Scientist: What surface of the target does this antibody cover?

Colleague: A stretch of strand and the neighbouring helices on a glutaredoxin domain-containing protein from Methanomicrobiales, where hydrophobic side chains lie among charged ones. The structures and outcomes here are a model's predictions, plausible but never measured.

Scientist: The target sequence is MAEVILYSQEKHPQCEVLKGALREQGVPYQEINIRTPEAVSELKRHGCLALEPPVIGVRMQDRFANVLTNDDLFWDGNLIREAVRDLVTGIR

The starting Fv, numbered sequentially along each chain, is VH: QVQLVQSGAEVKKPGASVKVSCKASGYTSTFDRLHWVRQAPGQGLEWMGETKIANGKTTYNEKFKGKATMTRDTSTSTAYMELSSLRSEDTAVYYCTIARFIVRALQYWGQGTLVTVSS VL: DIVMTQTPLSLSVTPGQPASISCRSSQSLLLNYYYNRLEWYLQKPGQSPKLLIYKISDRASGVPDRFSGSGSGTDFTLKISRVEAEDVGVYYCFQSSRSSGTFGQGTKLEIK

This is the structural model for those sequences.
């Protein structure tokens, strides 16, 4: 079963939109502040420097499988309509 | 499942341009990356670049910057690759291929489009 | 840019015998260990390429278990435990651990 990790920031409107969409679809996730040392270190190991929140990490069987950046999730500042559906489909 | 169907073979003269299309049918994902790969006659595969389907942003192989333009039209589920200032060494089969989110490998391939450049 | 070098460039194998194909990168691919974007593709005569192995050692859906991949750093290997007639074609390794993907030159496999 895939683990969804949300790398977020406080008082960030796009993070709130994404969390709302994840909850609406019943997607369980662990939330980690994107500025913490462990988040920075993990994202850096995947070549993910200077990332704008939110960022979704996906782990499968304790392996870090992939990262969806803000640029993958949002278009013109708005959550892409199908993003959470496609996340769910992709991790099943 | 997704199927990729490319436009037909083209014969062009040096200096012309060509635009190859790649239509996706079946399930496509926001997180799909569409790649273009070429194969000159008798030669190996050469990666040209990738486009994020969601926003149209493209990463080009440096060799093809200024030569190739990769675009997509989400309303028709069609990607395009345009080559300008054609030369005989651009004669090749051009493939489109899709990488899915989790696997991120070139999992689905079009049938290829032969572009022949001859004087 | 990373250069991928395959050896041998051609291989003639008796059916039922093993085959091994090597791929060497000009730089270590370990910099992006969690992404491990090293794949193997087979292009059968007259066909589009087909994914065999991704993430160094994971078989794609529908790929027989006689195909296996291994390696790390700069040295990677595709093995076929028992070659069958349907395995004829050209095998390519591919890396995309950096911003620009790179194929190896290809290894043509033929049946004796």
């Amino acid at each position: 079963m895939a683990e969804v990790i949300l790398y977020s920031q406080e008082k960030h409107p796009q993070c709130e939109v994404l969390k709302g969409a994840l909850r609406e679809q019943g997607v369980p996730y662990q939330e980690i502040n994107i500025r913490t040392p462990e988040a920075v270190s993990e994202l850096k190991r995947h070549g993910c420097l200077a990332l704008e929140p939110p960022v979704i990490g996906v782990r499968m069987q304790d392996r870090f499988a992939n990262v969806l950046t803000n640029d993958d999730l949002f278009w013109d500042g708005n959550l892409i309509r199908e993003a959470v559906r496609d996340l769910v489909t992709g991790i099943r | 499942q997704v199927q990729l169907v490319q436009s037909g073979a083209e014969v062009k003269k040096p200096g012309a341009s060509v635009k190859v299309s790649c239509k996706a049918s079946g399930y496509t994902s926001t997180f799909d990356r569409l790649h273009w790969v070429r194969q000159a006659p008798g030669q190996g595969l050469e990666w040209m670049g990738e486009t994020k389907i969601a926003n149209g942003k493209t990463t080009y192989n440096e060799k093809f910057k200024g030569k190739a333009t990769m675009t997509r039209d989400t309303s028709t589920s069609t990607a395009y690759m345009e080559l300008s200032s054609l030369r005989s060494e651009d004669t090749a089969v051009y493939y489109c291929t899709i990488a899915r989110f989790i696997v991120r490998a070139l999992q689905y391939w079009g049938q290829g489009t032969l572009v022949t450049v001859s004087s | 840019d990373i250069v991928m070098t395959q050896t041998p460039l051609s291989l003639s194998v008796t059916p039922g015998q093993p085959a091994s194909i090597s791929c060497r990168s000009s730089q270590s691919l370990l910099l992006n260990y969690y992404y491990n974007r090293l794949e193997w593709y087979l292009q059968k005569p007259g066909q589009s390429p087909k994914l065999l192995i991704y993430k160094i050692s994971d078989r794609a859906s529908g790929v027989p278990d006689r195909f296996s991949g291994s390696g790390s750093g700069t040295d990677f290997t595709l093995k076929i435990s028992r070659v069958e007639a349907e395995d004829v074609g050209v095998y390519y390794c591919f890396q995309s651990s950096r911003s620009s993907g790179t194929f190896g030159q290809g290894t043509k496999l033929e049946i004796k």

The first mutant pairs light Y35F and D58E. Tyr35 lies against the target's His46 and hydrogen-bonds to its backbone, while Asp58 forms a salt bridge with Arg63. How well does it bind?

Colleague: Probably about as well as before, so the start remains our baseline. Phe35 loses the hydrogen bond but contacts His46, Ala65, Asn66 and Val67, perhaps compensating. Glu58 preserves the charge and the bridge.

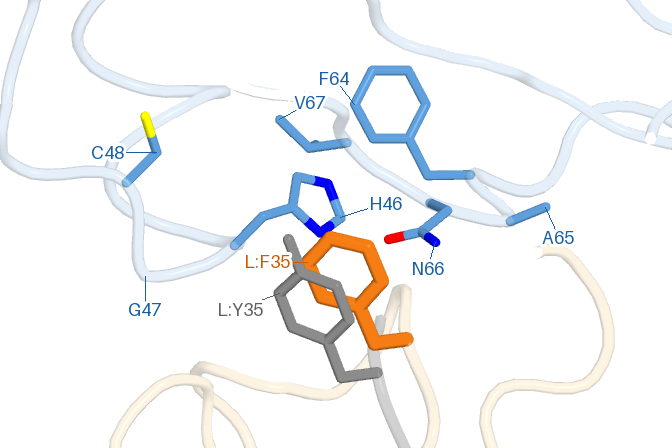
Light Y35F near target His46 and Ala65 to Val67, with the old side chain gray, the new orange and target residues blue. In every panel, a dashed line is a polar contact in that particular model; the text follows the consensus of the predictions, so the two can differ.

Scientist: Heavy Tyr27 hydrogen-bonds to target Asp86 and touches Thr89; light Tyr34 rests on Arg45, His46 and Phe64. Would heavy Y27E with light Y34W make a poorer binder?

Colleague: Yes, a far poorer one by prediction, with no reliable placement. Glu27 might repel Asp86, or the larger tryptophan might not fit.

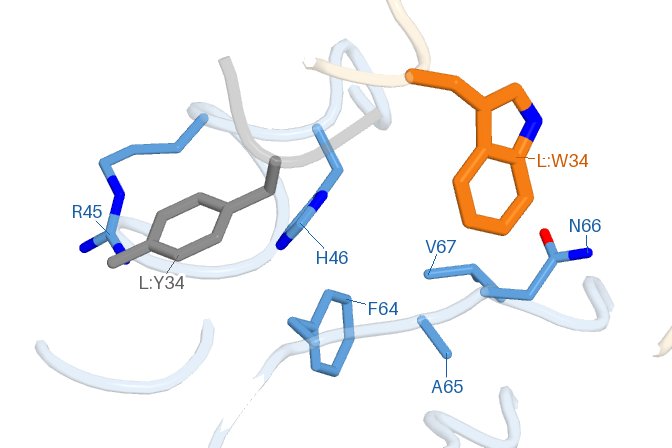
Light Y34W, laid onto the earlier pose, near target Arg45, His46 and Phe64.

Scientist: Heavy Arg104 lies against target Asn66, and light Leu31 grazes Arg45. Is heavy R104K with light L31I stronger or weaker?

Colleague: Much weaker, the model predicts, and it cannot settle on a pose. Those modest contacts don't explain so large a loss.

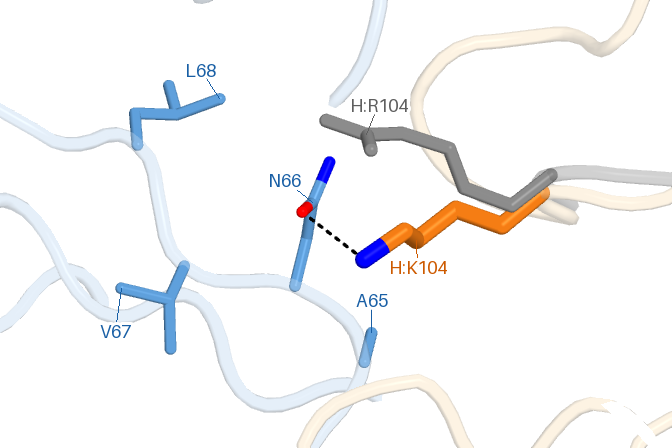
Heavy R104K near target Ala65 to Leu68.

Scientist: Heavy Thr28 brushes target Arg85. Thr30 touches Ile80 and hydrogen-bonds to Asp86 through backbone and side chain. Your verdict on heavy T28I with T30S?

Colleague: Favourable; predicted binding goes up, and this becomes the baseline. Ile28 still only brushes Arg85, while Ser30 keeps its bonds to Asp86 and gives up Ile80. The contacts leave the gain unexplained.

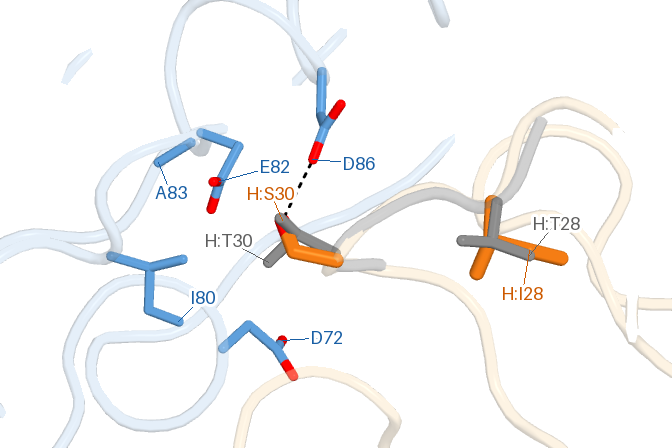
Heavy T30S and T28I, with target Ile80, Ala83 and Asp86.

Scientist: Now heavy S30K alters that Asp86 partner, and light Y34E replaces a ring resting on His46. Better, worse or tie?

Colleague: Predicted far worse, with no dependable pose. Lysine complements aspartate's charge, but may be too long to replace a close hydroxyl bond. Glu34 could also be responsible.

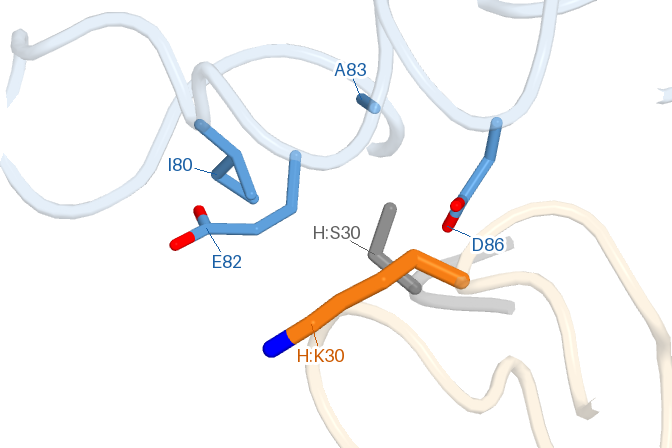
Heavy S30K near target Ile80 and Asp86.

Scientist: Heavy Phe101 contacts target Asn66, Leu68 and Gly90, with a backbone bond to Asn66. Light Asp58 pairs with Arg63. Does heavy F101A with light D58Q bind less well than the baseline?

Colleague: Yes, far less well in the model, which finds no convincing complex. Alanine presumably leaves hydrophobic surface uncovered, and neutral glutamine cannot form a salt bridge.

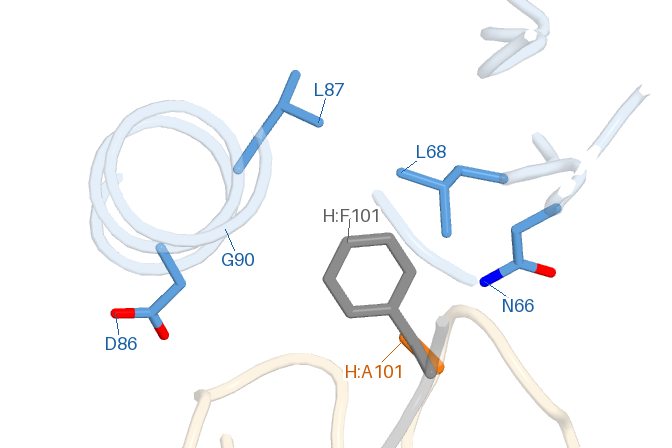
Heavy F101A near target Asn66, Leu68 and Gly90.

Scientist: Heavy Ser30 bonds to target Asp86, and heavy Lys57 forms a salt bridge with Asp71. How is binding after S30Y and K57Y?

Colleague: Probably much poorer, and the pose is uncertain. A ring may crowd the space by Asp86, while Tyr57 removes a charge suited to Asp71.

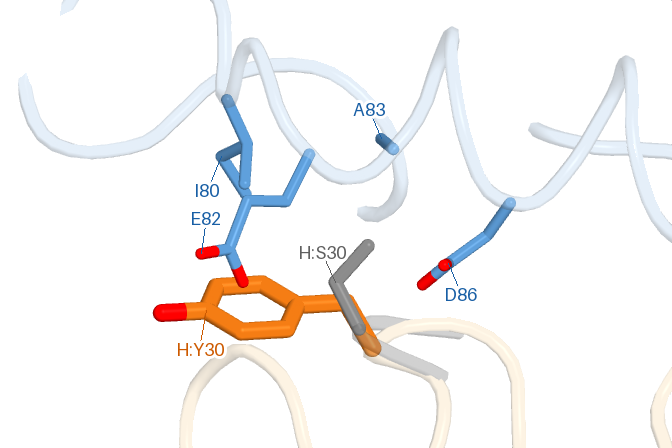
Heavy S30Y near target Ala83 and Asp86.

Scientist: Heavy Lys52 forms salt bridges with target Asp71 and Asp72. Heavy Asn55 hydrogen-bonds to Asp71 and touches Trp75. Suppose we have K52R and N55Y. Is the binder poorer?

Colleague: No, it is predicted to be better, and both carry forward. Arg52 bonds to the backbone of both aspartates. Tyr55 covers Trp75 and Ile80 and hydrogen-bonds to Glu82. Light Tyr35 also gains Val67, and light Lys55 bonds to Ala65's backbone. Covering more hydrophobic surface plausibly helps, though neither mutation is tested alone.

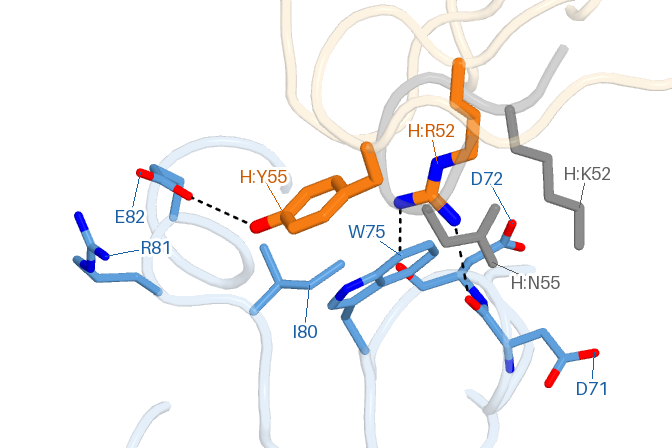
Heavy K52R and N55Y, with target Asp71, Asp72, Trp75, Ile80 and Glu82.

Scientist: Heavy Arg104 now hydrogen-bonds to target Asn66 and Val67 and pairs with Asp72. Light Tyr35 touches Cys48, Val67 and Thr69. Stronger or weaker with heavy R104T and light Y35W?

Colleague: Neither; predicted binding is comparable, and the baseline stays. Thr104 retains only contact with Asn66, and Trp35 lies on Gly47. Heavy Arg52 gains a salt bridge with Asp71, possibly offsetting the losses. Arginine at 104 appears dispensable here.

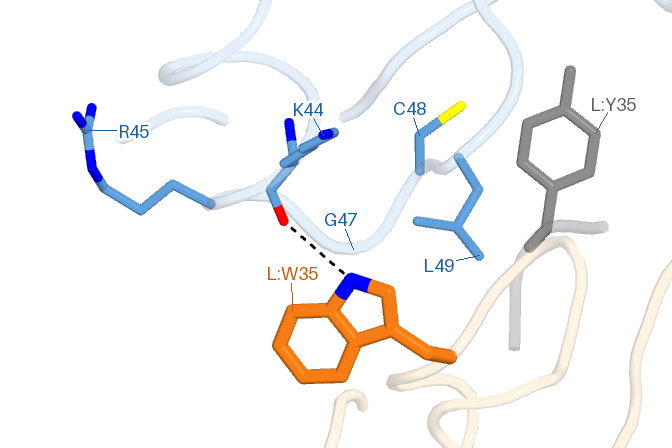
Light Y35W, with the old binder laid onto the new pose, near target Gly47 and Cys48.

Scientist: What verdict for heavy S30E and Y55D? Ser30 holds target Asp86, and Tyr55 meets Trp75, Ile80 and Glu82.

Colleague: Strongly unfavourable for predicted binding, with no trustworthy pose. Both put negative charge near target acids, so repulsion is likely, and aspartate makes poor cover for Trp75.

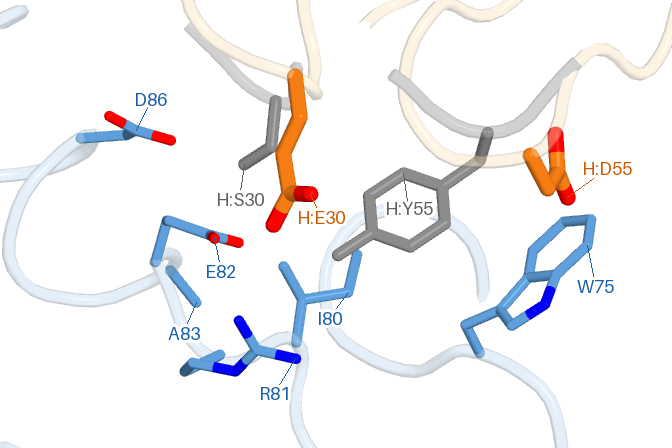
Heavy Y55D and S30E, laid onto the earlier pose, near target Trp75, Glu82 and Asp86.

Scientist: Heavy Ser29 touches target Asp86, while Phe101 sits on Leu68, Leu87 and Gly90. How would you tag heavy S29R with F101Y: better, worse or tie?

Colleague: Far worse in prediction, without a credible placement. Tyrosine's hydroxyl may be unwelcome among leucines, though the long arginine could also interfere.

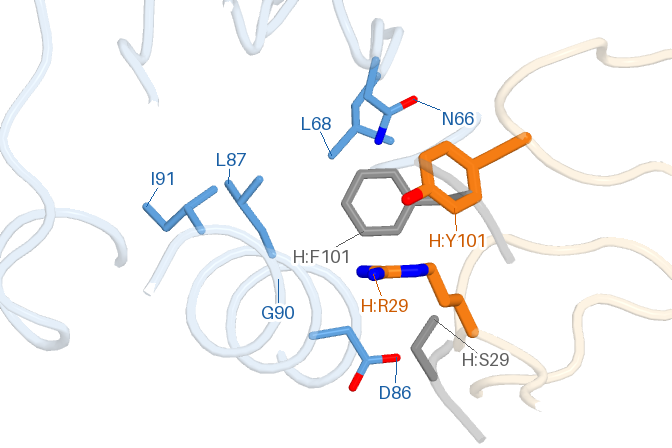
Heavy F101Y and S29R, with target Leu68, Asp86 and Leu87.

Scientist: Heavy S29L changes that same Asp86 neighbour, and light R37M replaces a hydrogen-bond donor to target Asn66. Does this bind less well than the baseline?

Colleague: No, it is expected to bind better, and becomes the baseline. Leu29 reaches Thr89 as well as Asp86, and Met37 rests on His46. Heavy Phe101 gains packing against Val58 and Asn66, while heavy Ile102 takes over its backbone bond to Asn66. The added packing may outweigh lost bonds, including heavy Tyr27's to Asp86.

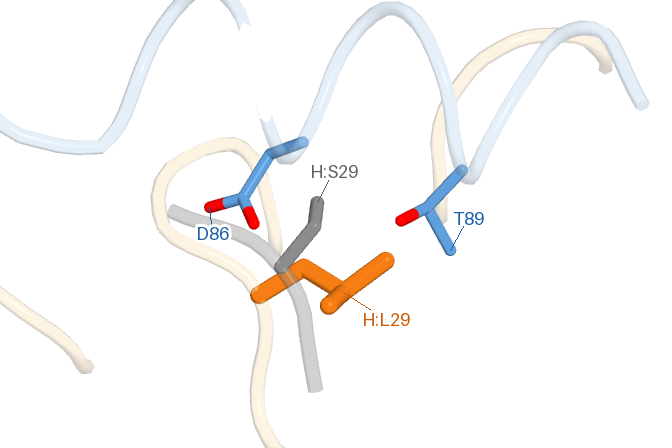
Heavy S29L near target Asp86 and Thr89.

Scientist: Heavy Tyr55 covers target Trp75 and Ile80, and light Tyr34 now just skims His46 and Gly47. How well does heavy Y55I with light Y34F bind?

Colleague: Probably about as well, leaving the baseline unchanged. Ile55 covers the same residues, and Phe34 makes a backbone bond with Gly47. That suggests hydrophobic contact matters more at heavy 55 than the ring itself.

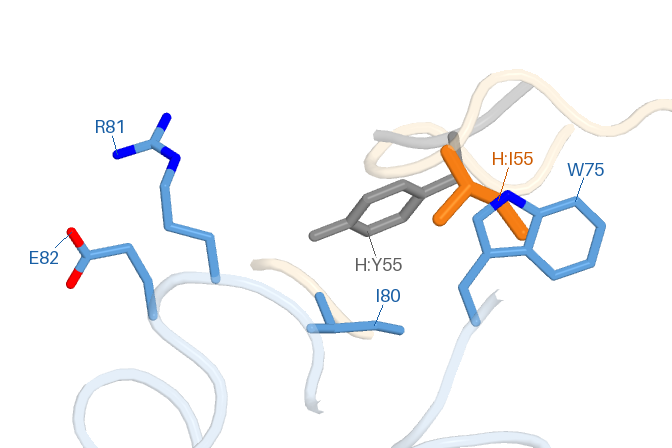
Heavy Y55I near target Trp75 and Ile80.

Scientist: Heavy Phe101 spans target Val58, Asn66, Val67, Leu68 and Leu87; light Asn32 grazes Gly47. Would heavy F101Y with light N32S be poorer?

Colleague: Yes, much poorer, the model says. Tyr101 keeps only Leu68 and Leu87, and Ser32 has no stable contact. Heavy Arg104 and light Asn36 lose hold of Asn66, although light Tyr34 gains Ala50 and Thr69. Since Asn32 contributed little contact, the added hydroxyl is the likelier cause.

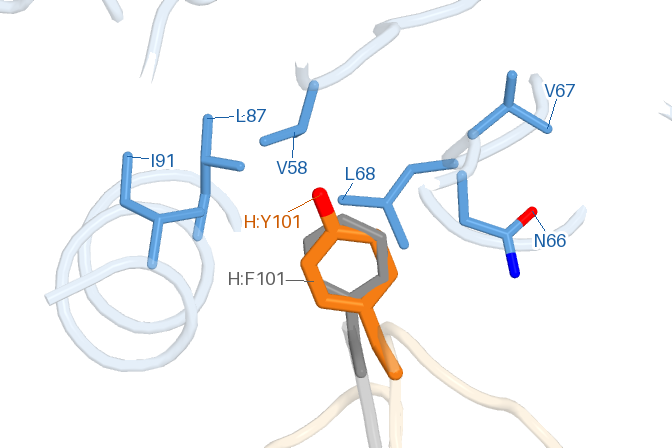
Heavy F101Y among target Val58, Asn66, Leu68 and Leu87.

Scientist: Take heavy S30G, at the Asp86 contact, with light Y34E, beside target His46 and Gly47. Stronger or weaker?

Colleague: Predicted much weaker, with a shifted pose. Gly30 keeps only the backbone bond to Asp86. Glu34 pairs with Arg63, but heavy Ile102 loses Asn66 and Ile91. Either the missing hydroxyl or the new charge could be unsettling the fit.

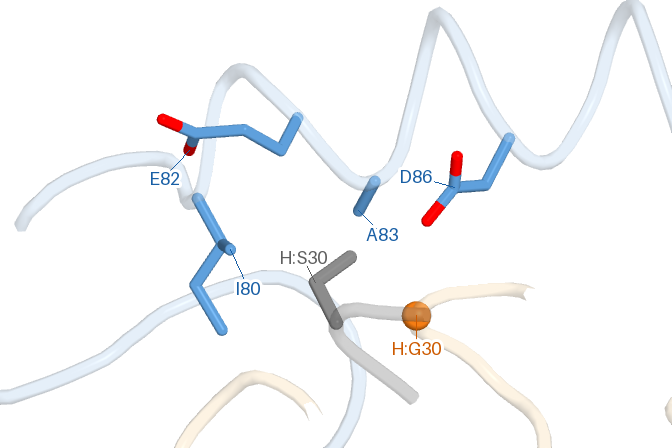
Heavy S30G near target Ala83 and Asp86.

Scientist: Heavy F101L changes the ring between target Val58 and Leu87, and light L31M changes a residue with no lasting contact. Your verdict?

Colleague: Unfavourable; computed binding falls sharply. Leu101 touches only Asn66 and Leu68, Met31 skims Gly47, and light Asn36 loses its Asn66 bond. Being hydrophobic seems insufficient here without phenylalanine's size and shape.

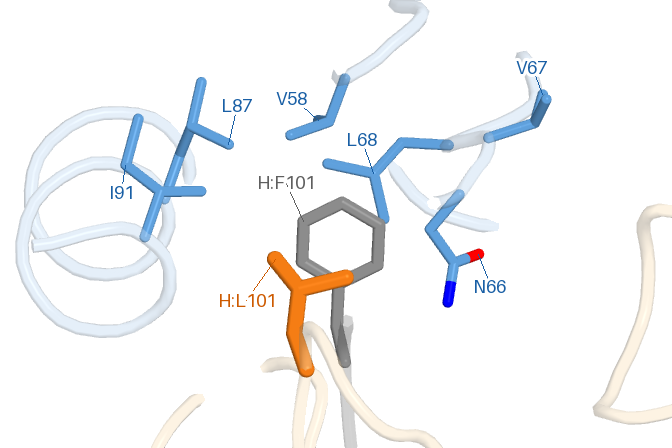
Heavy F101L among target Val58, Asn66, Leu68 and Leu87.

Scientist: Heavy S30T restores the original residue at the Asp86 contact, alongside light L31I, where leucine has no steady partner. Better, worse or tie?

Colleague: Predicted worse. Thr30 retains the bonds and presses against Asp86, while Ile31 brushes Leu49. Heavy Phe101 trades packing on Val58 and Asn66 for Gly90 and a backbone bond to Asn66. Either branched side chain might be nudging the interface.

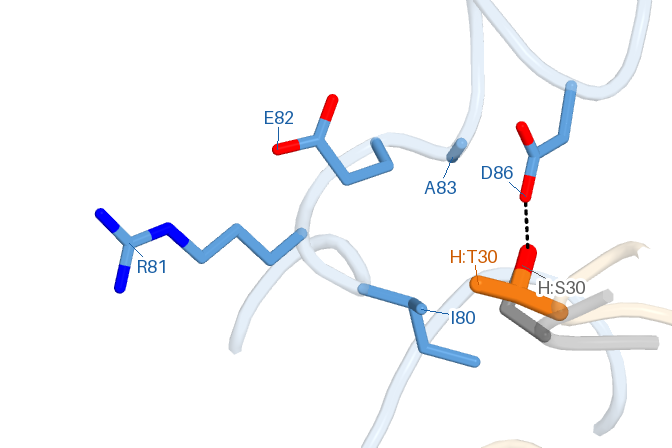
Heavy S30T near target Ile80 and Asp86.

Scientist: Which design is best overall?

Colleague: The one carrying heavy T28I, S29L, T30S, K52R and N55Y with light R37M. It is predicted to bind far better than the start, with a confidently modelled interface. Its sequence is VH: QVQLVQSGAEVKKPGASVKVSCKASGYILSFDRLHWVRQAPGQGLEWMGETRIAYGKTTYNEKFKGKATMTRDTSTSTAYMELSSLRSEDTAVYYCTIARFIVRALQYWGQGTLVTVSS VL: DIVMTQTPLSLSVTPGQPASISCRSSQSLLLNYYYNMLEWYLQKPGQSPKLLIYKISDRASGVPDRFSGSGSGTDFTLKISRVEAEDVGVYYCFQSSRSSGTFGQGTKLEIK

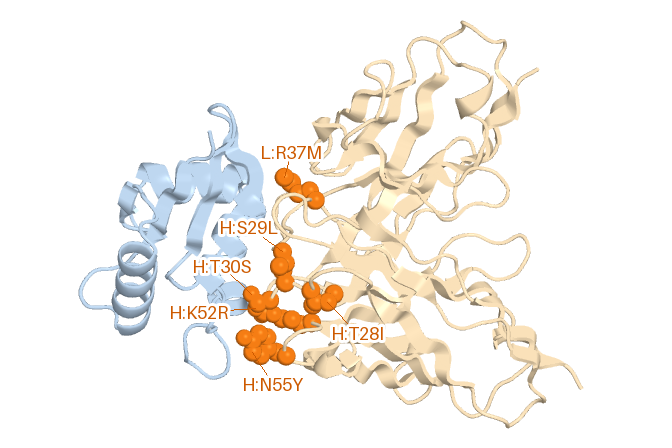
The final complex, with the target pale blue, the binder pale orange and changed side chains as orange spheres.

Scientist: So what does this target want?

Colleague: The predictions favour a hydrophobic core: heavy Phe101 and the untested Phe31 against target Leu68 and Leu87, with heavy Ile102 alongside. They favour a small hydroxyl at heavy 30, preferably serine, for Asp86, and tyrosine or isoleucine at heavy 55 over Trp75 and Ile80. Heavy Arg33, Arg52 and Lys57 supply positive charge around Asp71 and Asp72, and an acid at light 58 meets Arg63. Heavy Leu29 and light Met37 add packing, while light 35 accepts different aromatics.

They argue against replacing heavy Phe101, putting bulk, charge or glycine at heavy 30, adding acids near the target's own, or placing glutamate at light 34. Because every mutation comes paired, each single-position preference remains an inference.